Shaping a nanobody against a DUF1643 domain-containing protein

This site on a DUF1643 domain-containing protein posed a mixed chemical problem. A helix end and several loops placed nonpolar side chains beside exposed backbone and charged groups, so a binder had to cover greasy surface without stranding polar atoms away from water. All structures and binding effects here are computed predictions and may be mistaken.

Target sequence: MVRDRDTDASKGGDASKGGDTEPGRPDLVTRSHVKDGAPSTAVYSPCDGYRYSLTRTWDTGAGRLLYIMLNPSKATEVQNDPTVERCERRARALGFGAFRVTNIFAWRETDPKALRKAPFPTGPDNDAAIAEGLAWADTVIAGWGAHGAHLDRGAQVAALLRASGHEIHHLGLTKDGHPRHPLYIAYAQAPVIWDFSGN

Starting nanobody, numbered sequentially along the chain rather than by an antibody scheme: QWQLVESGGGLVQAGGSLRLSCTASGFDFSEYTLGWYRQTAGNEREWVAFIANADFITYADSVKGRFTISRDNAKNTVYLQMNSLKPEDTAVYYCAARDIETLSRSWGQGTPVTVSS

This is the structural model for those sequences.
């Protein structure tokens, strides 16, 4: 439950004194676009180096699907890249009316090797973005792949997801237990509940 | 070309049960994601449950634990078992089928359900 507004502190507003520990969101930049008739929003750091979420809605009467992926690439509120295109089509095929993409790293980067060299790939607001996505979604699919081993971040997010009590799905696990990235997985592949009990 | 026909709606007391059925004529359900929506007067249709295959099922929070969706591909039929019904479940219930490949969605004509207190 990370719903409190702390955004007014940067304009001389009064900061909350208690209960809300998520003050790091007030300077984030939300961009909006209508892509092919579907309202789309994405949330970025002011420096534009991080994208914390991308949401697209085409049917408000249907369920909401959260993806938790590796890191953002070229997709924005205006256009898809190949990964987000697959995510959108999968969400539509499964009967959802909206998707949101969050990531275990919020740093915008197309090359996994370059991601590994980024000094602060997670982003200071990323855990809050994941938590907000969990509260927003009806269904959650994890799909960050084997590169989630970097900085032990995949394991950190998996522990966060386990502790949340939300039901988490994946599209298959790699041999080392990483939830598979959706790019090359058939649309007919059913999401499977992630069993965390084997810890 | 093909139709979805709902049945099983009606009047029921709170706490009661109904089983809705939706049968397709003319087409095979096996390549479709199937679901139920409902609509109250003056509101948009809202999602109730989807089934993509035998293992992937989603429910709206308001019905989770009370409603069960299932499918029988040999009969081209999807079911919604509604237990522990509440007055707020009163709505017209619509069957929907979405082609996995084309993303086209087809609707049934709807079956009214009334839950009296």
């Amino acid at each position: 439950m990370v719903r409190d507004r702390d955004t007014d502190a940067s304009k001389g507003g009064d900061a909350s004194k208690g209960g809300d520990t998520e003050p790091g969101r007030p300077d984030l930049v939300t961009r909006s676009h209508v892509k092919d008739g579907a309202p789309s929003t994405a949330v970025y750091s002011p420096c534009d180096g991080y994208r914390y979420s991308l949401t697209r809605t085409w049917d408000t009467g249907a369920g909401r699907l959260l993806y938790i992926m590796l890191n953002p690439s070229k997709a924005t509120e205006v256009q898809n890249d190949p990964t987000v295109e697959r995510c959108e089509r999968r969400a539509r095929a499964l009967g959802f009316g909206a998707f949101r993409v969050t990531n275990i790293f919020a740093w915008r980067e197309t090359d996994p090797k370059a991601l590994r060299k980024a000094p602060f790939p997670t982003g200071p607001d990323n855990d809050a973005a994941i938590a907000e996505g969990l509260a927003w979604a009806d269904t959650v699919i994890a799909g960050w792949g084997a590169h989630g081993a970097h900085l032990d971040r995949g394991a950190q997010v998996a522990a966060l997801l386990r502790a949340s009590g939300h039901e988490i799905h994946h599209l298959g696990l790699t041999k080392d237990g990483h939830p598979r990235h959706p790019l090359y997985i058939a649309y007919a592949q059913a999401p499977v509940i992630w069993d965390f009990s084997g810890n | 070309q093909w139709q979805l026909v709902e049945s099983g709606g009606g009047l029921v007391q709170a706490g009661g049960s109904l089983r809705l059925s939706c049968t397709a004529s003319g087409f095979d359900f096996s390549e479709y994601t199937l679901g139920w929506y409902r609509q109250t007067a003056g509101n948009e249709r809202e999602w109730v449950a989807f089934i993509a295959n035998a293992d992937f099922i989603t429910y709206a929070d308001s019905v989770k634990g009370r409603f069960t969706i299932s499918r029988d591909n040999a009969k081209n039929t999807v079911y919604l078992q509604m237990n522990s019904l509440k007055p707020e479940d009163t709505a017209v219930y619509y069957c929907a089928a979405r082609d996995i490949e084309t993303l086209s969605r087809s609707w049934g004509q709807g079956t009214p359900v009334t839950v009296s207190s």

Every mutation was made in the binder, and each design was compared with the parent sequence, meaning the best one up to that point.

1. T58R changed a CDR2 threonine that only grazed target F96 and T139. Adding it was predicted to make binding much tighter. The arginine hydrogen-bonded to target T139 and H169 and formed a salt bridge with E167, while binder F50 gained contact with target L94 and F96. The longer side chain probably reached polar partners that threonine could not. T58R was carried forward.

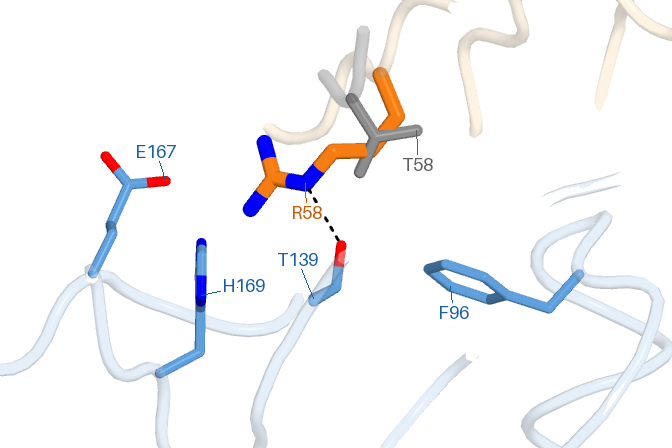
T58R beside target F96, T139, E167 and H169, with the old side chain gray, the new one orange and target residues blue. The close-ups each come from a single predicted structure, whose polar contacts are dashed; the description keeps to bonds found in a majority of the models.

2. I100L altered a CDR3 isoleucine resting against target A93 and A188. In the model, it rendered the binder less sticky toward the target. Leucine touched the same residues, so the contacts did not explain the loss. Isoleucine stayed.

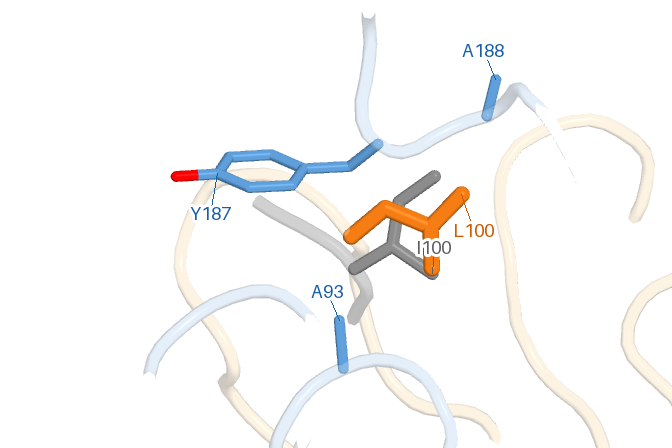
I100L with target A93, Y187 and A188.

3. R98I replaced a CDR3 arginine that hydrogen-bonded to the backbone of target R92 and lay against A93. Bearing this mutation, the binder was predicted to bind far more strongly. Isoleucine only brushed target R92, A93 and G95, so new packing hardly accounted for the gain. Removing a positive charge near target R89 and R92 may have mattered more. R98I joined T58R in the parent sequence.

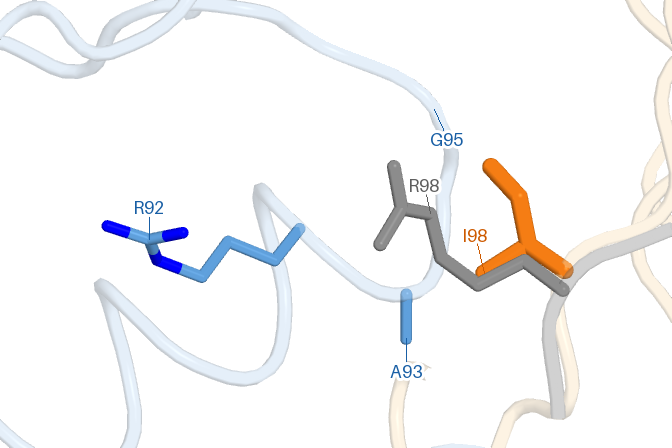
R98I near target R92, A93 and G95.

4. T33I changed the CDR1 threonine that hydrogen-bonded to the backbone of target A93 and touched L94. Computed against the parent sequence, the outcome was strongly negative for binding. No reliable bound arrangement emerged. Isoleucine keeps threonine's branching but is larger and has no hydroxyl, so it probably cost the hydrogen bond. Threonine was retained.

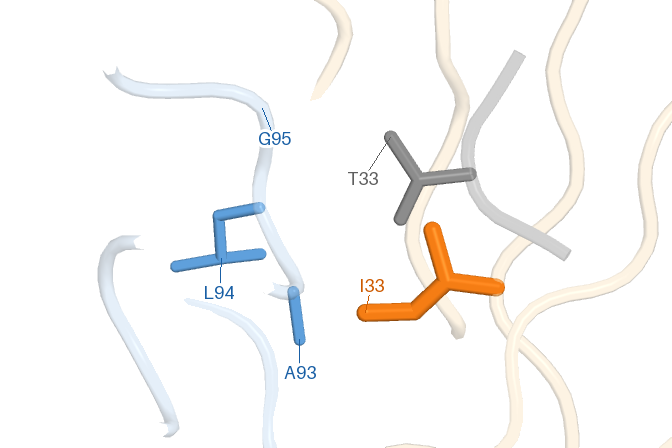
T33I beside target A93, L94 and G95.

5. F56L removed a CDR2 ring that covered target L94, F96, T139, H169 and P191. It greatly weakened predicted binding and was dropped. Leucine reached the same residues, and binder N53 and D55 gained contacts, although binder R58 lost its salt bridge to target E167. A broad, flat ring may have filled this patch better, even with the same neighbors.

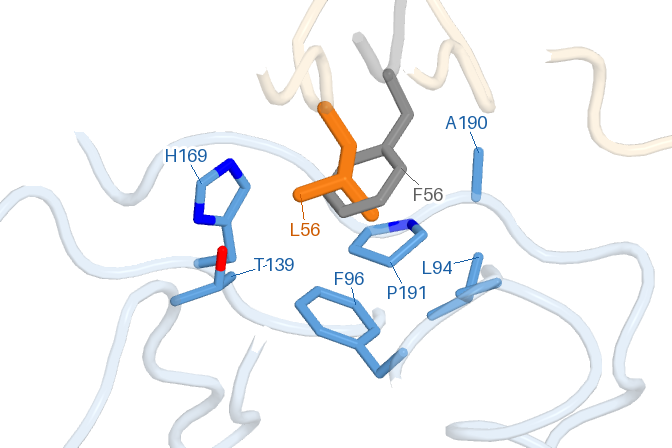
F56L among target L94, F96, T139, H169 and P191.

6. F56I put a beta-branched side chain in place of that ring on the target patch around F96 and P191. Compared with the parent sequence, it produced much looser modelled binding. The binder could not be placed with confidence, suggesting that hydrophobicity alone was not enough here. Phenylalanine stayed.

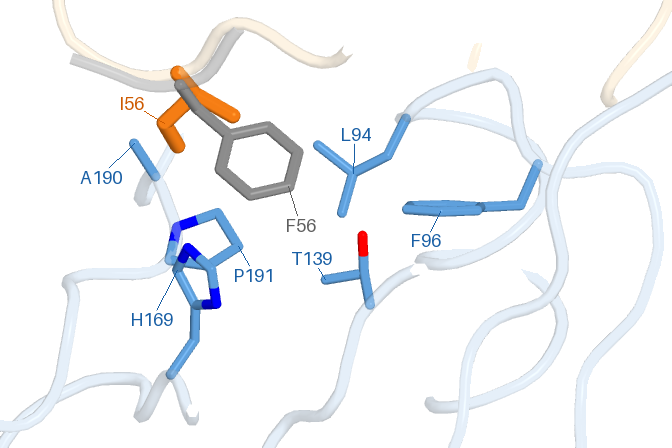
F56I laid onto the parent sequence's pose, with target L94, F96, H169 and P191.

7. L103D introduced an acid where a CDR3 leucine lay against target R89, R92 and A93. Adding it was expected to make binding much weaker. Aspartate kept only the R92 contact and formed no salt bridge with either arginine. Arginine has a hydrocarbon stretch as well as a charged tip, and this position seemed to depend on nonpolar packing. The mutation was discarded.

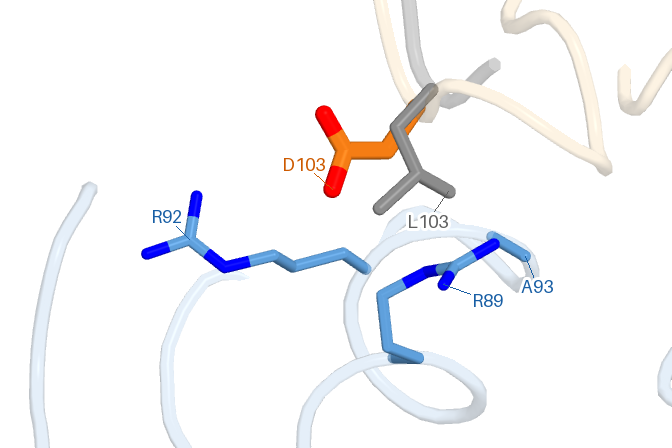
L103D against target R89, R92 and A93.

8. T33W placed an indole where threonine bonded to the target A93 backbone and contacted L94. In the prediction, it left the binder far less sticky, and it was not kept. Tryptophan touched target A93, L94, Y187, A188 and A190, but the binder shifted, and its framework W47 lost a backbone hydrogen bond to target G61. The bond to A93 also disappeared. The extra bulk apparently disrupted the wider fit.

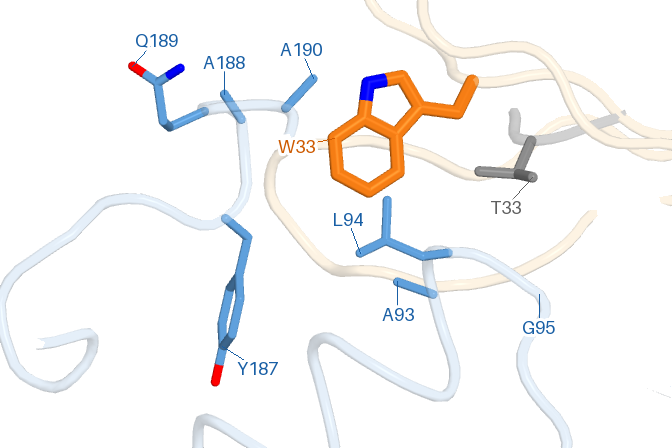
T33W with target A93, L94, Y187, A188 and A190.

9. T33M exchanged the same threonine, with its hold on target A93 and L94, for a flexible thioether. With this mutation, the binder was computed to bind much less strongly. No dependable complex was found. Flexibility presumably could not make up for added length and a missing hydroxyl, and the parent sequence stood.

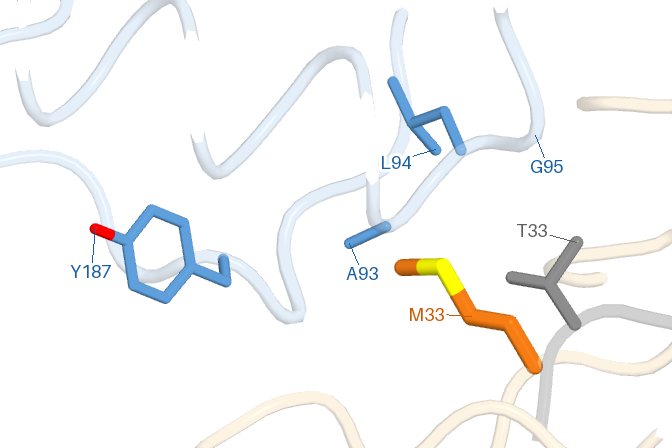
T33M near target A93, L94, G95 and Y187.

10. A52L enlarged a CDR2 alanine that scarcely reached target L94. Against the parent sequence, the computed outcome was positive for binding. Leucine settled against target L94 and A190, probably filling spare room. Binder R58 now hydrogen-bonded to the backbone of target L94 and G95 and leaned on F96, giving up its E167 salt bridge. A52L was carried forward with T58R and R98I.

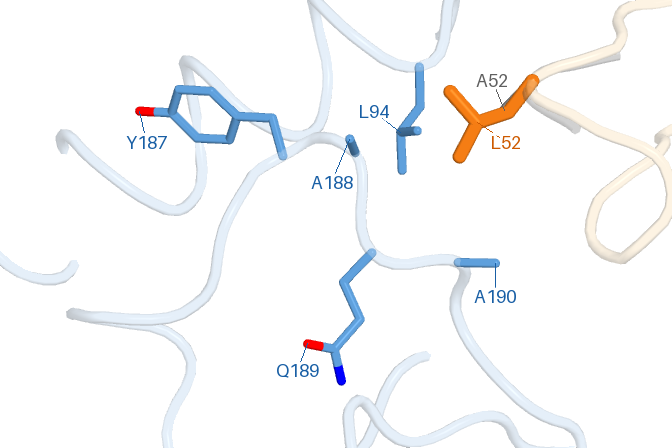
A52L beside target L94, Y187, A188 and A190.

11. F56K swapped the ring spanning target L94, F96, T139, H169 and P191 for a charged chain. It sharply weakened predicted binding and was set aside. There was no trustworthy pose to inspect, but losing the ring and bringing a charge onto a largely nonpolar patch were both plausible costs.

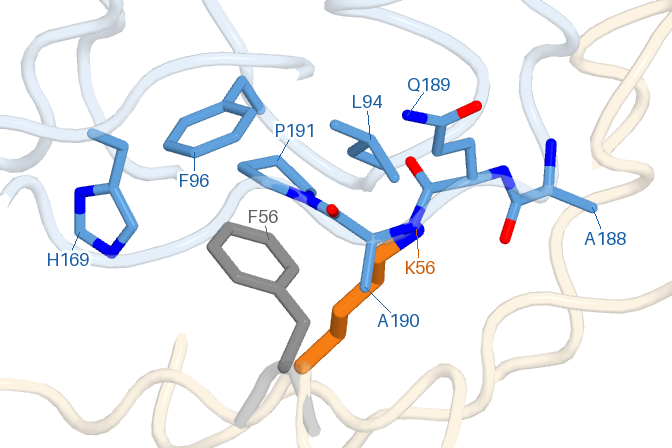
F56K laid onto the parent sequence's pose, with target L94, F96, H169 and P191.

12. F56M offered an uncharged, flexible chain to the same target patch that phenylalanine covered. Relative to the parent sequence, it gave far looser computed binding and was rejected. Methionine kept only target F96 and P191, and binder L52 lost contact with target L94. The ring may therefore have supported neighboring packing as well as its own.

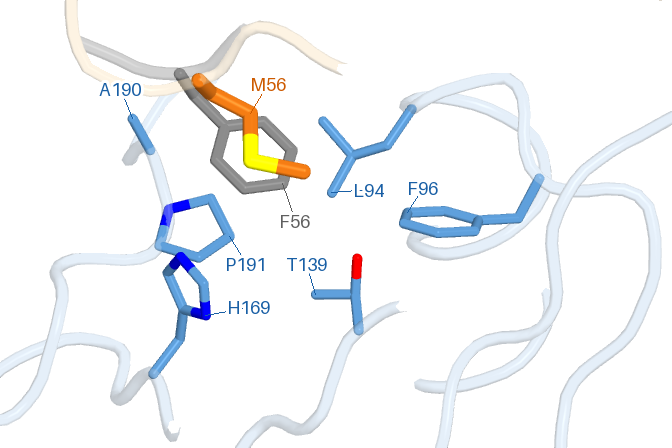
F56M among target L94, F96, T139, H169 and P191.

13. F50S trimmed a CDR2 phenylalanine lying on target G95. Adding it was predicted to make little difference to binding. Serine only skimmed target L94 and G95, and binder Y37, E44 and W47 lost hydrogen bonds to the target loop at D59 to G61. New contacts may have compensated, as binder R58 bonded to the target A62 backbone and binder I100 met target A93 and A188. The parent sequence kept F50.

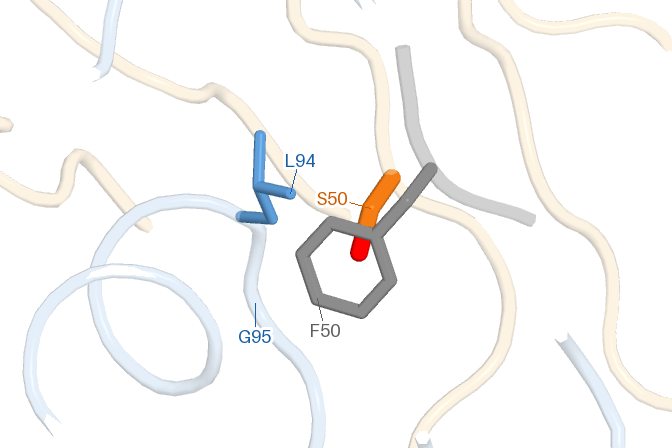
F50S next to target L94 and G95.

14. L52I moved the branch point of the leucine touching target L94 and A190. In the model, it made the binder much less sticky. Isoleucine kept those partners, but binder R58 traded its bonds to the target L94 and G95 backbone for one to T139. Branching closer to the main chain may have disturbed the fit of CDR2. Leucine stayed.

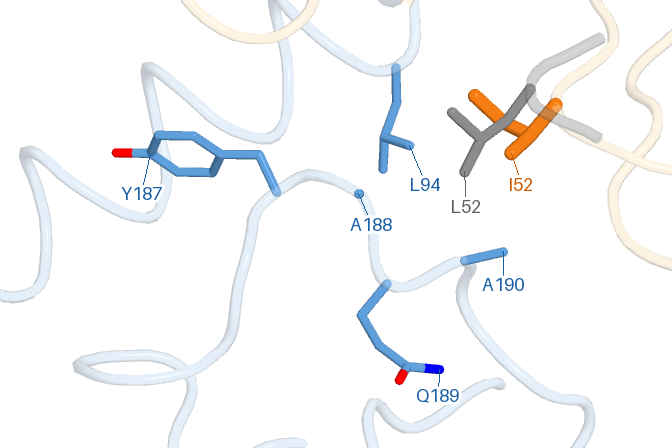
L52I with target L94, Y187, A188 and A190.

15. L52K put an amine on the position that sat against target L94 and A190. Carrying it, the binder was expected to bind far less strongly. No convincing bound pose emerged. Lysine was probably a poor match in both shape and charge for these nonpolar neighbors, and it was not adopted.

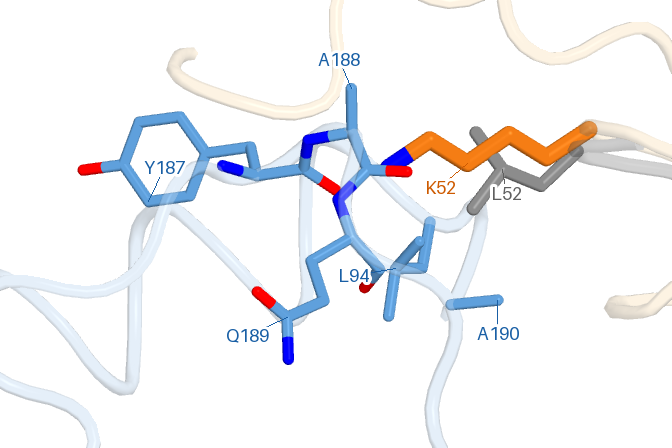
L52K laid onto the parent sequence's pose, with target L94, Y187 and A190.

16. T33Y substituted a phenol for the threonine bonded to the target A93 backbone beside L94. The computed result against the parent sequence was heavily negative for binding, and the binder's placement was uncertain. Tyrosine has a hydroxyl too, but likely held it too far out on too bulky a side chain. T33 remained.

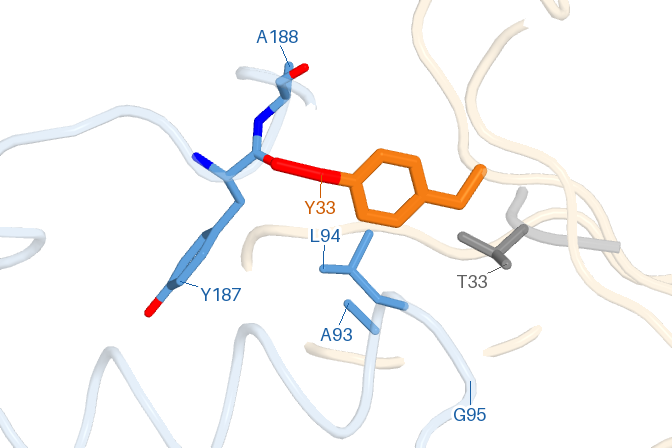
T33Y near target A93, L94, G95, Y187 and A188.

17. F56Y added a hydroxyl to the ring contacting target L94, F96, T139, H169 and P191. It weakened modelled binding and was left out. Tyrosine gained a hydrogen bond to the target L94 backbone but packed only against L94 and P191, while binder L52 lost target L94 and A190. The new bond apparently did not repay the lost packing.

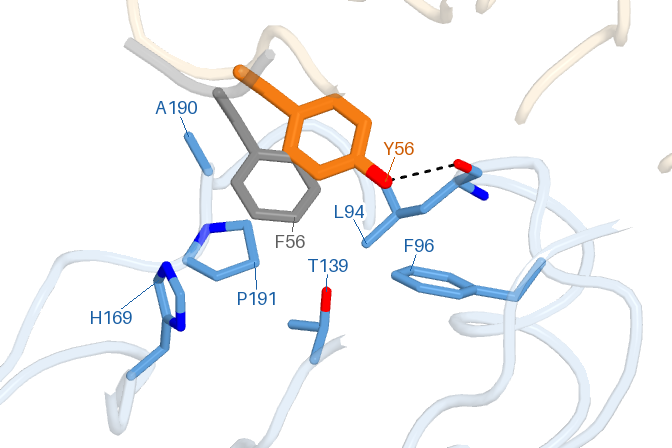
F56Y among target L94, F96, T139, H169 and P191.

18. L103F enlarged the CDR3 leucine lying along target R89, R92 and A93. Compared with the parent sequence, it produced roughly equivalent predicted binding. Phenylalanine kept those contacts and reached target Y187, and binder W47 picked up target D138. The position seemed to tolerate a larger nonpolar group without rewarding it, so leucine stayed.

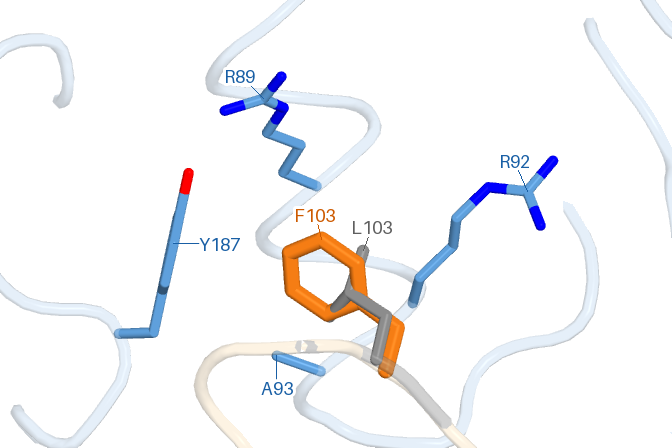
L103F against target R89, R92, A93 and Y187.

The best design overall was A52L+T58R+R98I, predicted to bind far better than the starting nanobody, with a confidently modelled interface.

Final sequence: QWQLVESGGGLVQAGGSLRLSCTASGFDFSEYTLGWYRQTAGNEREWVAFILNADFIRYADSVKGRFTISRDNAKNTVYLQMNSLKPEDTAVYYCAAIDIETLSRSWGQGTPVTVSS

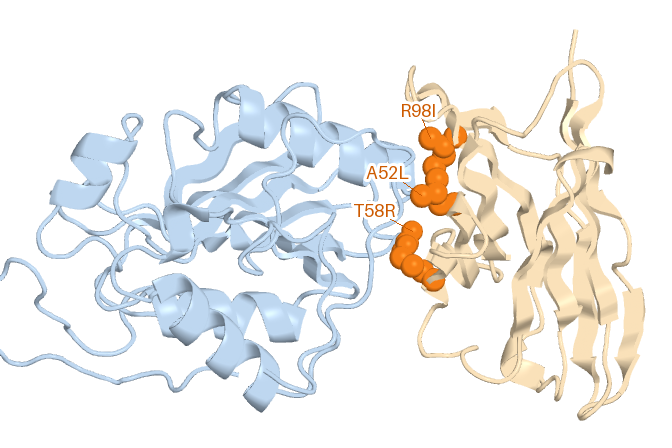
The final complex, with the target pale blue, the binder pale orange and the side chains changed by A52L+T58R+R98I as orange spheres.

The predictions favored a binder that surrounded target L94 with nonpolar side chains while hydrogen-bonding to the backbone from A93 to G95. On the binder, that meant a small hydroxyl-bearing threonine at 33, leucine at 52, phenylalanine at 56 and the long reach of arginine at 58. In CDR3 they favored isoleucine over arginine at 98, isoleucine over leucine at 100, and leucine or phenylalanine at 103. Binder Y37, E44, W47 and R105 held the target loop from D59 to G63, though they were never varied, and the ring at binder position 50 appeared dispensable.

The changes to avoid, by these predictions, were larger side chains at 33, any of the tested replacements for F56, beta branching or lysine at 52, and an acid at 103 despite the nearby target arginines. Side-chain shape appeared to count for more than simply touching additional target residues.